The target was a bacterial phosphoribosyl-AMP cyclohydrolase.

Target sequence: MSRPTPRTPSPPPSSLDPAVAGRLKRNADGLVAAVAQQYDTGEVLMLGWMDDEALHRTLTTGRCTYWSRSRGEYWVKGDTSGHFQWVKSVALDCDGDTVLVKVDQVGAACHTGDRTCFDSGQLALDG

Starting nanobody, numbered sequentially along the chain: QVQLVESGGGSVQAGGSLRLSCAASGSLAEINAVGWYRQAPGKQRELVAAIDNLGSPGYADFVKGRFTISRDNAKNTVYLQMNSLKPEDTAVYYCKARRVFLGRVYRVEEYWGQGTQVTVSS

In silico complex, binder last:
Amino acid sequence: MSRPTPRTPSPPPSSLDPAVAGRLKRNADGLVAAVAQQYDTGEVLMLGWMDDEALHRTLTTGRCTYWSRSRGEYWVKGDTSGHFQWVKSVALDCDGDTVLVKVDQVGAACHTGDRTCFDSGQLALDG
Amino acid sequence: QVQLVESGGGSVQAGGSLRLSCAASGSLAEINAVGWYRQAPGKQRELVAAIDNLGSPGYADFVKGRFTISRDNAKNTVYLQMNSLKPEDTAVYYCKARRVFLGRVYRVEEYWGQGTQVTVSS
Repeated sequence: MSRPTPRTPSPPPSSLDPAVAGRLKRNADGLVAAVAQQYDTGEVLMLGWMDDEALHRTLTTGRCTYWSRSRGEYWVKGDTSGHFQWVKSVALDCDGDTVLVKVDQVGAACHTGDRTCFDSGQLALDG
Repeated sequence: QVQLVESGGGSVQAGGSLRLSCAASGSLAEINAVGWYRQAPGKQRELVAAIDNLGSPGYADFVKGRFTISRDNAKNTVYLQMNSLKPEDTAVYYCKARRVFLGRVYRVEEYWGQGTQVTVSS
């Protein structure tokens, strides 16, 4: 069965700095993509999703905080696994629909145990 | 600028308990996260546990529910309760604080304590 059609969102109340919030281009669910990149090697670790409050928590705690679409809740990377993502820097892409979070990733970023969520998913290029 | 003083280390028999304290100069409200690290002789320093300014704790896998990190804002202190201690927990334990600055450029400062020795005898 299809998912419900999302309504056009209004900006949610949030503790996020209004100057930052005004730069975000959120999708229909009120979310922006968040790319976690290892700060020194440049490896792309994973992609997650953030609303205004998740971004606010990421900035103010120094730990990557994501919105879980499947569970409908916030989650702090590493709280259960110990595989923390310590924030080193945060940037918006040019149109504000993606956040790049450079992190110091402790251990594996992926629940599979892989360093990155992309390690096991290589696609064939011949076909 | 932020000074951290660890205490509570010492010697204990295997299976025993210790509580480490990390007291911060100034208010913990200005400290975004506090972590405990340990370093055994000949080994690299490793993260044990951390807690952020929202009270969210995280633990390394080797802790396996034996340690609990907590914060007491009234005392400007972060605690590491260590239960069921094993000889392999023997190390110098360090407190690290992270302070985040949200100006024109996102900036992080880190501060380390001097360390406290934990020795677990079999």

All structures and binding effects here were predicted by a model, and experiments might show something different.

## Candidate 1: positions 57 and 98

The binder mutations P57->L + R98->Q were predicted to stabilize the complex greatly. In CDR3, R98 had rested against target W86 and hydrogen-bonded to the target backbone at G62 and V87. Glutamine gave up only the V87 bond, while position 57 in CDR2 stayed at the fringe.

Elsewhere, binder Y37 gained a hydrogen bond to target W86, and binder E110 a salt bridge to target K88. A shorter, neutral side chain may have let the surfaces settle together, though neither mutation was tested alone. Both were carried forward.

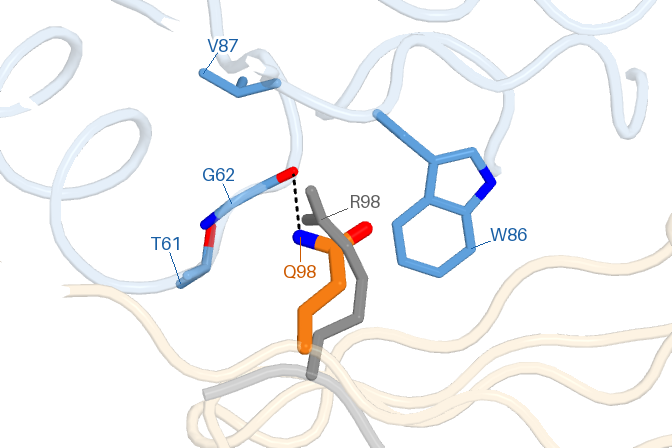
R98->Q is shown with the old side chain in gray, the new one in orange, and target T61, G62, W86 and V87 in blue. Here and below, any dashes link polar atoms that lie close in one sampled model; the text counts only contacts that most of the models share.

## Candidate 2: positions 32 and 34

N32->T + V34->Y, both in CDR1, was predicted to destabilize the complex relative to the best design so far, and was dropped. N32 had lain against target T60 and T61, hydrogen-bonding to the T60 backbone, whereas threonine engaged only T61. Position 34 made no lasting target contact in either form. Binder L47 also lost its packing against target W86, and binder D52 against target T61, perhaps because the bulky tyrosine shifted its neighbours.

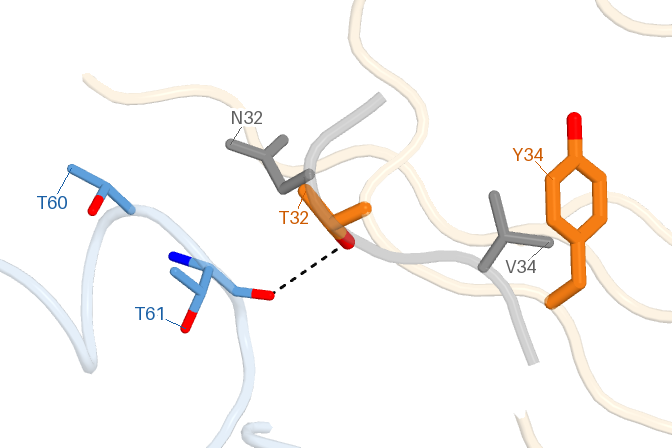
N32->T + V34->Y is shown with target T60 and T61.

## Candidate 3: positions 52 and 102

With D52->Q + L102->H, the prediction was strong destabilization, so neither was kept. D52 had packed against target T61 and formed a salt bridge with target R63, while L102 had leaned on target L59. The variant could not be placed reliably, so its contacts were unknown. Removing a complementary charge and making a hydrophobic contact more polar were both plausible costs.

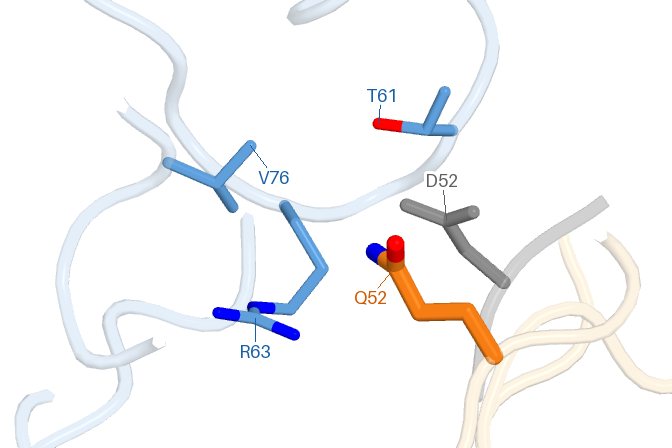
D52->Q is shown with target T61, R63 and V76.

## Candidate 4: positions 52 and 54

D52->S + L54->V was predicted to destabilize the complex severely and was discarded. No dependable pose emerged. Serine could not supply the charge that D52 had offered target R63, and valine may have been too short to reach target R57 and T61 as L54 had.

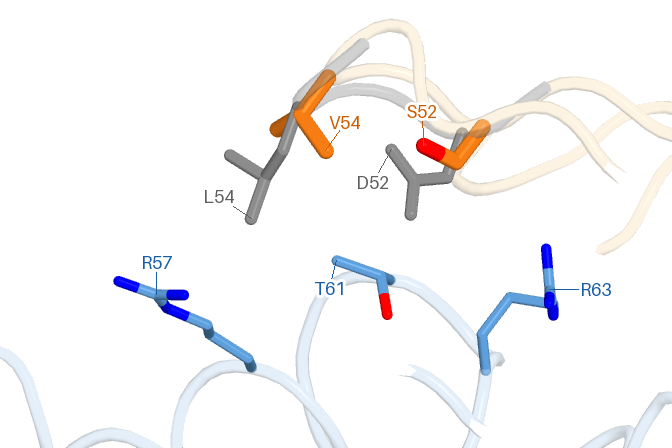
D52->S + L54->V appears beside target R57, T61 and R63.

## Candidate 5: positions 53 and 107

N53->K + R107->K destabilized the modelled complex and was left behind. N53 had brushed target T60 and T61, and lysine grazed only T60. Position 107 had no stable partner on the target before or after. Binder L47 lost its packing against target W86, but the small local changes did not explain why.

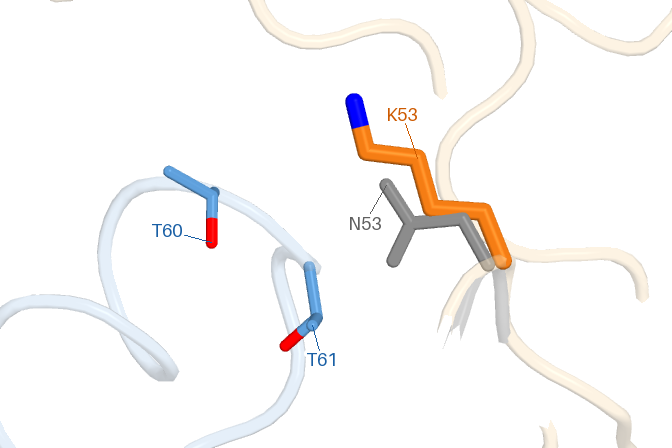
N53->K is shown with target T60 and T61.

## Candidate 6: positions 59 and 110

Y59->W + E110->H was predicted to destabilize the complex sharply, so the best design so far stood. Y59 had shared a backbone-to-backbone hydrogen bond with target G82, and E110 had paired with target K88. The variant's pose was uncertain, but a mostly neutral histidine would be expected to forfeit the salt bridge, and tryptophan may have been too large for its site.

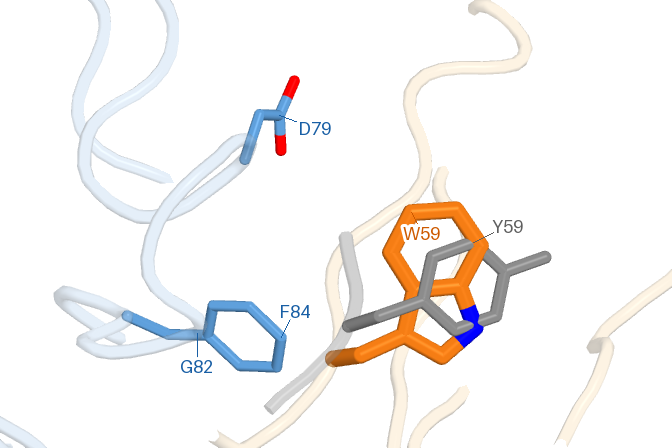
Y59->W is shown with target D79, G82 and F84.

## Candidate 7: positions 56 and 96

For S56->V + K96->Y, the model predicted a large destabilization, and the pair was dropped. S56 had hydrogen-bonded to target D79, and K96 had just reached target W86. With no trustworthy pose, the cause could only be inferred: valine lacked the hydroxyl for that bond, and tyrosine may have crowded the tryptophan.

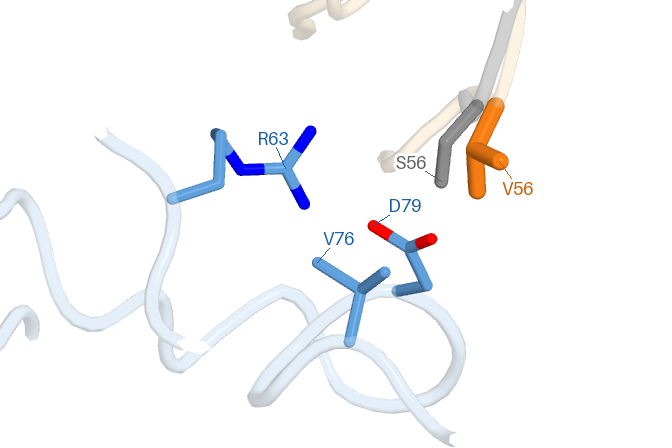
S56->V is shown with target R63, V76 and D79, with the variant laid onto the earlier design's pose.

## Candidate 8: positions 50 and 108

A50->Y + V108->Y was predicted to destabilize the complex greatly and was not kept. The small A50 had nestled against target F84 and W86, while V108 had skimmed target V87 and K88. The model found no convincing placement for the variant, possibly because a space suited to a methyl group could not hold an aromatic ring.

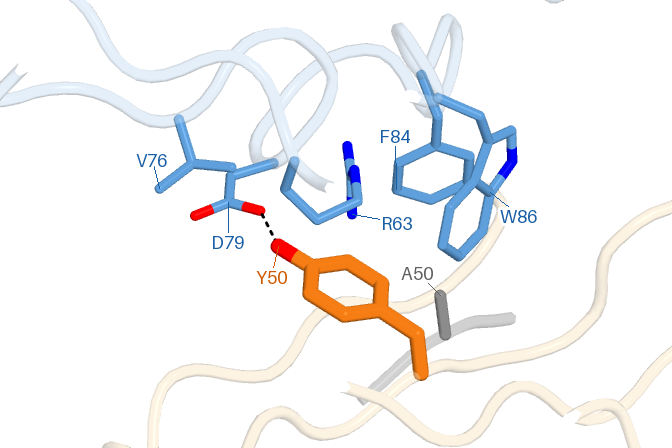
A50->Y appears with target R63, V76, D79, F84 and W86.

## Candidate 9: positions 57 and 59

L57->S + Y59->F was predicted to stabilize the complex. Serine touched target R63 and D79 only lightly, and phenylalanine kept the backbone bond to target G82, which needed no tyrosine hydroxyl.

The gains came at other positions. Binder D52 now packed against target R63, the backbone of binder S56 hydrogen-bonded to that same arginine, and binder K64 bonded to the backbone of target T80. This suggested that CDR2 had seated itself more closely. Both mutations joined the best design so far.

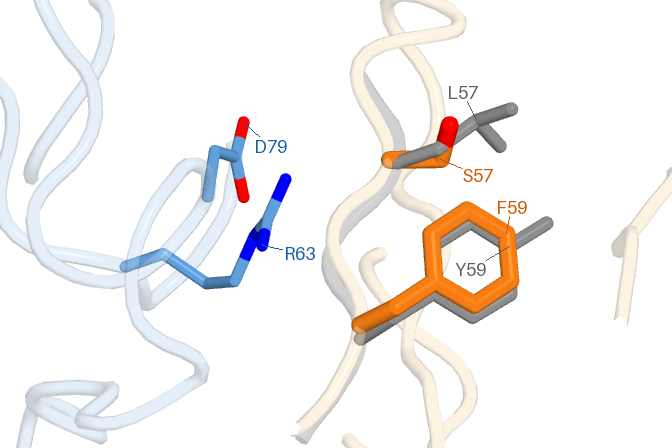
L57->S + Y59->F is shown with target R63 and D79.

## Candidate 10: positions 32 and 53

N32->G + N53->S stabilized the complex in the prediction, and both mutations were carried forward. Glycine gave up the hydrogen bond to target T60 and only brushed target T60 and T61, as position 53 did before and after.

Binder V100 now settled against target T60, although packing was lost between binder D52 and target R63, and between binder Y106 and target S89. Smaller residues may have made room for CDR3 at the end of this target helix, a trade that could be worth a hydrogen bond.

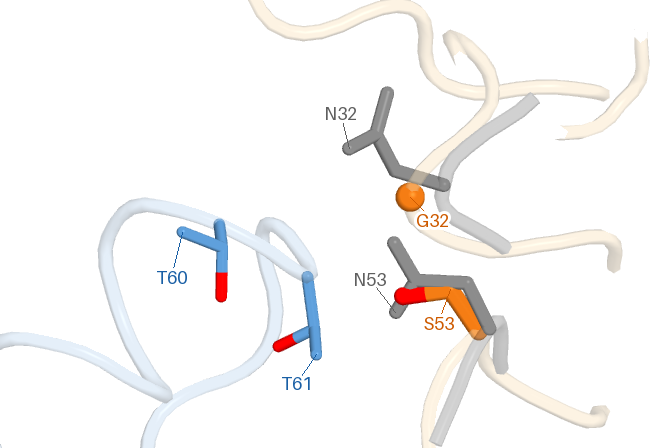
N32->G + N53->S appears beside target T60 and T61.

## Candidate 11: positions 57 and 100

S57->L + V100->I was predicted to destabilize the complex and was set aside. Position 57 still grazed target D79. Isoleucine extended the valine's packing from target T60 to include T61, and binder Q98 gained a bond to the backbone of target V87. These added contacts did not account for the outcome.

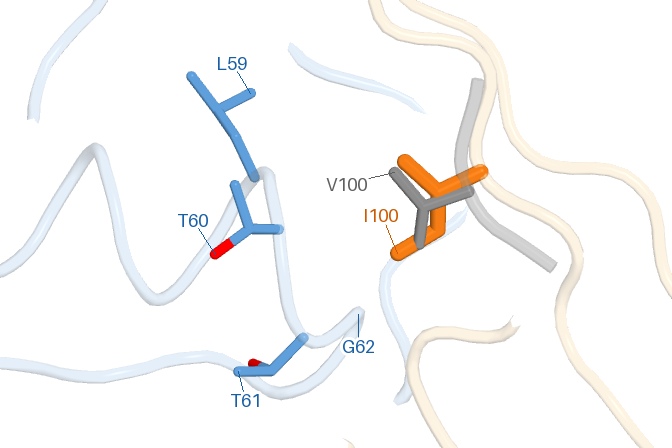
V100->I is shown with target L59, T60, T61 and G62.

## Candidate 12: positions 33 and 57

A33->S + S57->L left predicted stability about unchanged and was not adopted. S33 kept the alanine's packing against target R63 and W86 and added hydrogen bonds to the backbone of target T61, while position 57 remained in light contact with target D79.

Binder F59 gained a backbone bond to target D79, but binder E110 came near the like-charged target D104. That repulsion, or the cost of stripping water from a hydroxyl, may have offset the new bonds.

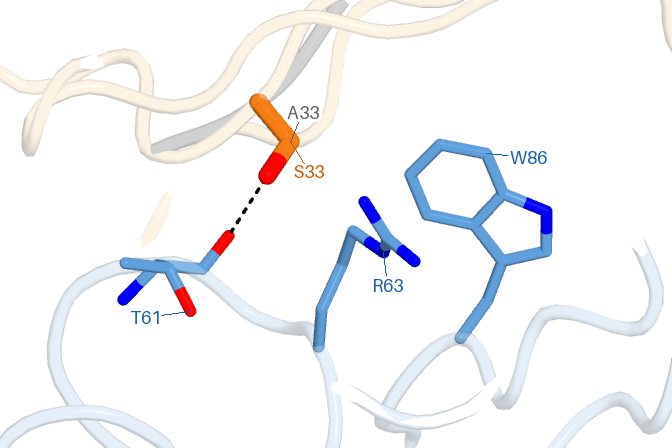
A33->S is shown with target T61, R63 and W86.

## Candidate 13: positions 31 and 107

I31->L + R107->S was predicted to destabilize the complex severely and was discarded. Neither original residue had held a steady contact with the target, and the variant had no reliable pose, so contacts offered no explanation. An indirect effect on loop shape was one possibility.

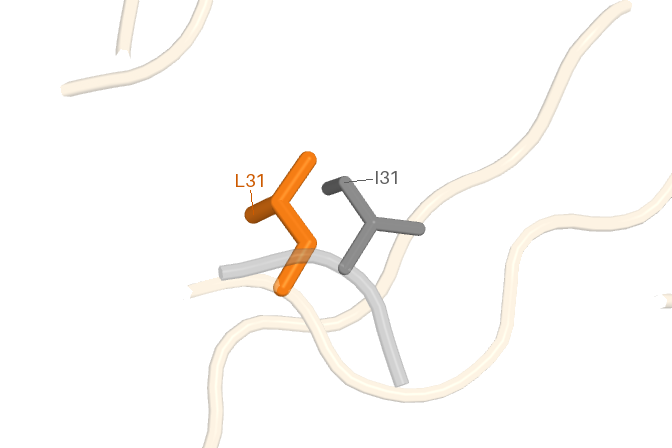
I31->L is shown with no target residue close enough to be drawn.

## Candidate 14: positions 33 and 107

With A33->S + R107->S, predicted stability hardly moved, and the best design so far stayed in place. S33 bonded to the backbone of target T61 and still packed against target W86, though no longer against R63. Binder Q98 gained a bond to the backbone of target V87, and position 107 remained disengaged. Tolerance of R107->S here cast suspicion on I31->L in the previous candidate, without proving it responsible.

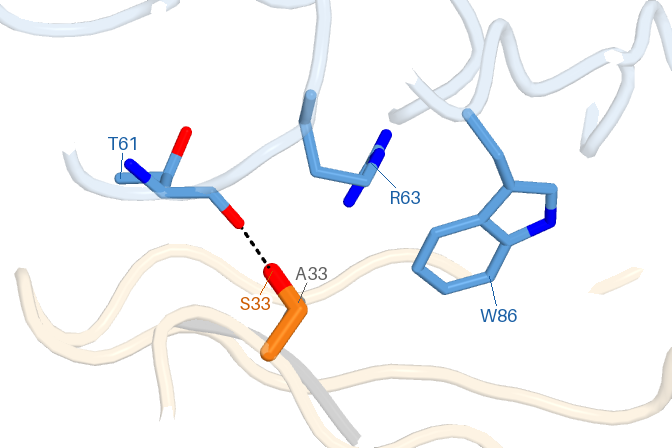
A33->S appears with target T61, R63 and W86.

## Candidate 15: positions 32 and 59

G32->N + F59->Y, restoring two starting residues, was predicted to destabilize the complex greatly and was dropped. Asparagine recovered its hydrogen bond and packing at target T60 and T61, and tyrosine kept the backbone bond to target G82.

However, binder V100 lost its hold on target T60, and binder L54 on target R57. Binder Y106 regained target S89 but lost its bond to the backbone of target L59. The asparagine may have competed with CDR3 for the helix end, although the tyrosine could also have contributed.

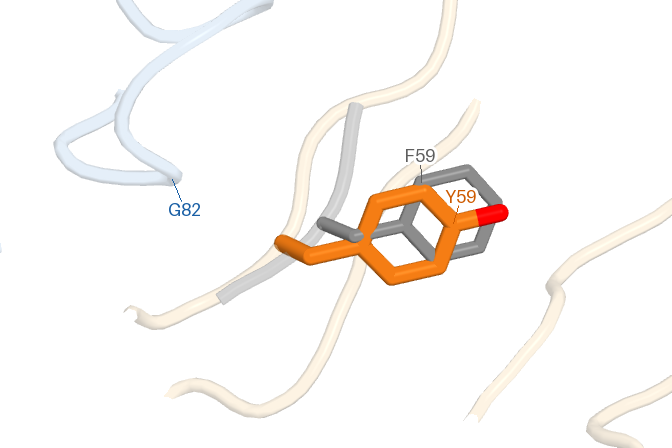
F59->Y is shown with target G82.

## Candidate 16: positions 100 and 102

V100->Y + L102->G strongly destabilized the modelled complex, and neither mutation was kept. Tyrosine spread beyond target T60 onto T61 and G62, bonding to the G62 backbone, while binder Q98 lost its own bond there. Glycine abandoned the leucine's contact with target L59, and binder Y106 came away from target V87. The larger residue at 100 apparently could not make up for the lost hydrophobic packing.

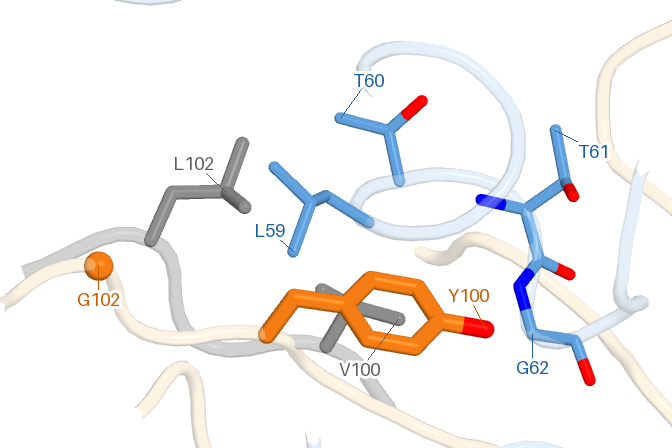
V100->Y + L102->G appears with target L59, T60, T61 and G62.

## Candidate 17: positions 56 and 98

S56->Q + Q98->R was predicted to destabilize the complex sharply and was discarded. S56 had sat lightly against target R63, V76 and D79, and Q98 had bonded to the backbone of target G62 while lying against target W86. The variant could not be positioned with confidence. Both replacements were longer and may have crowded the interface, consistent with the predicted gain when R98 was replaced in candidate 1.

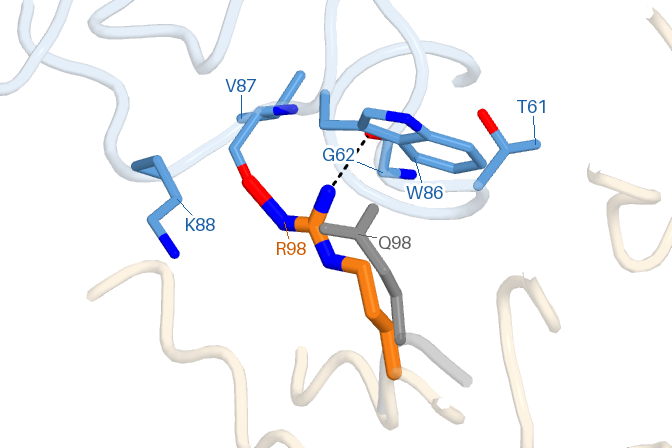
Q98->R is shown with target T61, G62, W86, V87 and K88.

## What the predictions favored

The best design overall was candidate 10, carrying N32->G + N53->S + P57->S + Y59->F + R98->Q. Together these were predicted to stabilize the complex greatly relative to the start, with a confidently modelled interface.

Final sequence: QVQLVESGGGSVQAGGSLRLSCAASGSLAEIGAVGWYRQAPGKQRELVAAIDSLGSSGFADFVKGRFTISRDNAKNTVYLQMNSLKPEDTAVYYCKAQRVFLGRVYRVEEYWGQGTQVTVSS

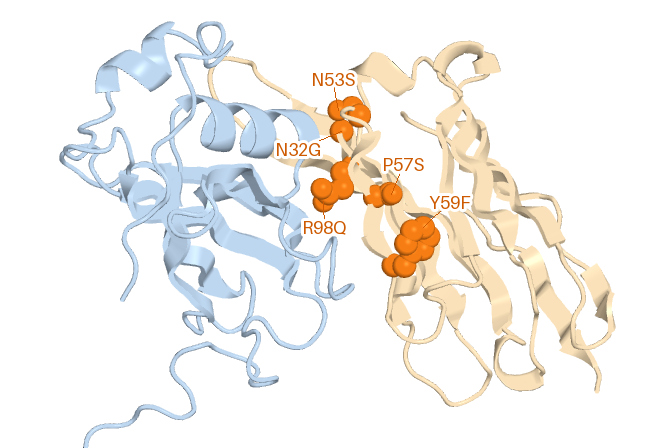
The whole final complex is shown with the target in pale blue, the binder in pale orange, and side chains that differ from the start as orange spheres.

Because mutations came in pairs, preferences at single positions remained inferences. The modelled interface centred on target W86, surrounded by the binder's small A33 and A50, hydrophobic L47, hydrogen-bonding Y37, and the side chains of K96 and Q98. At 98, the predictions favored neutral glutamine over arginine.

Along the target helix from R57 to T61, they favored hydrophobic binder residues L54, V100, L102 and Y106, with small residues nearby at 32 and 53. They also favored acidic side chains at binder 52 and 110, facing target R63 and K88. At binder 59, whose backbone bonded to target G82, phenylalanine featured in the best designs, as did a small serine at 56.

The predictions argued against removing those acidic charges, shortening the leucines at binder 54 and 102, or adding bulk at 50, 56, 96 and 100. They also urged caution at binder 31 and 34, despite their lack of steady target contacts. An extra hydrogen bond was no guarantee of a predicted gain, particularly when it came at the expense of existing packing.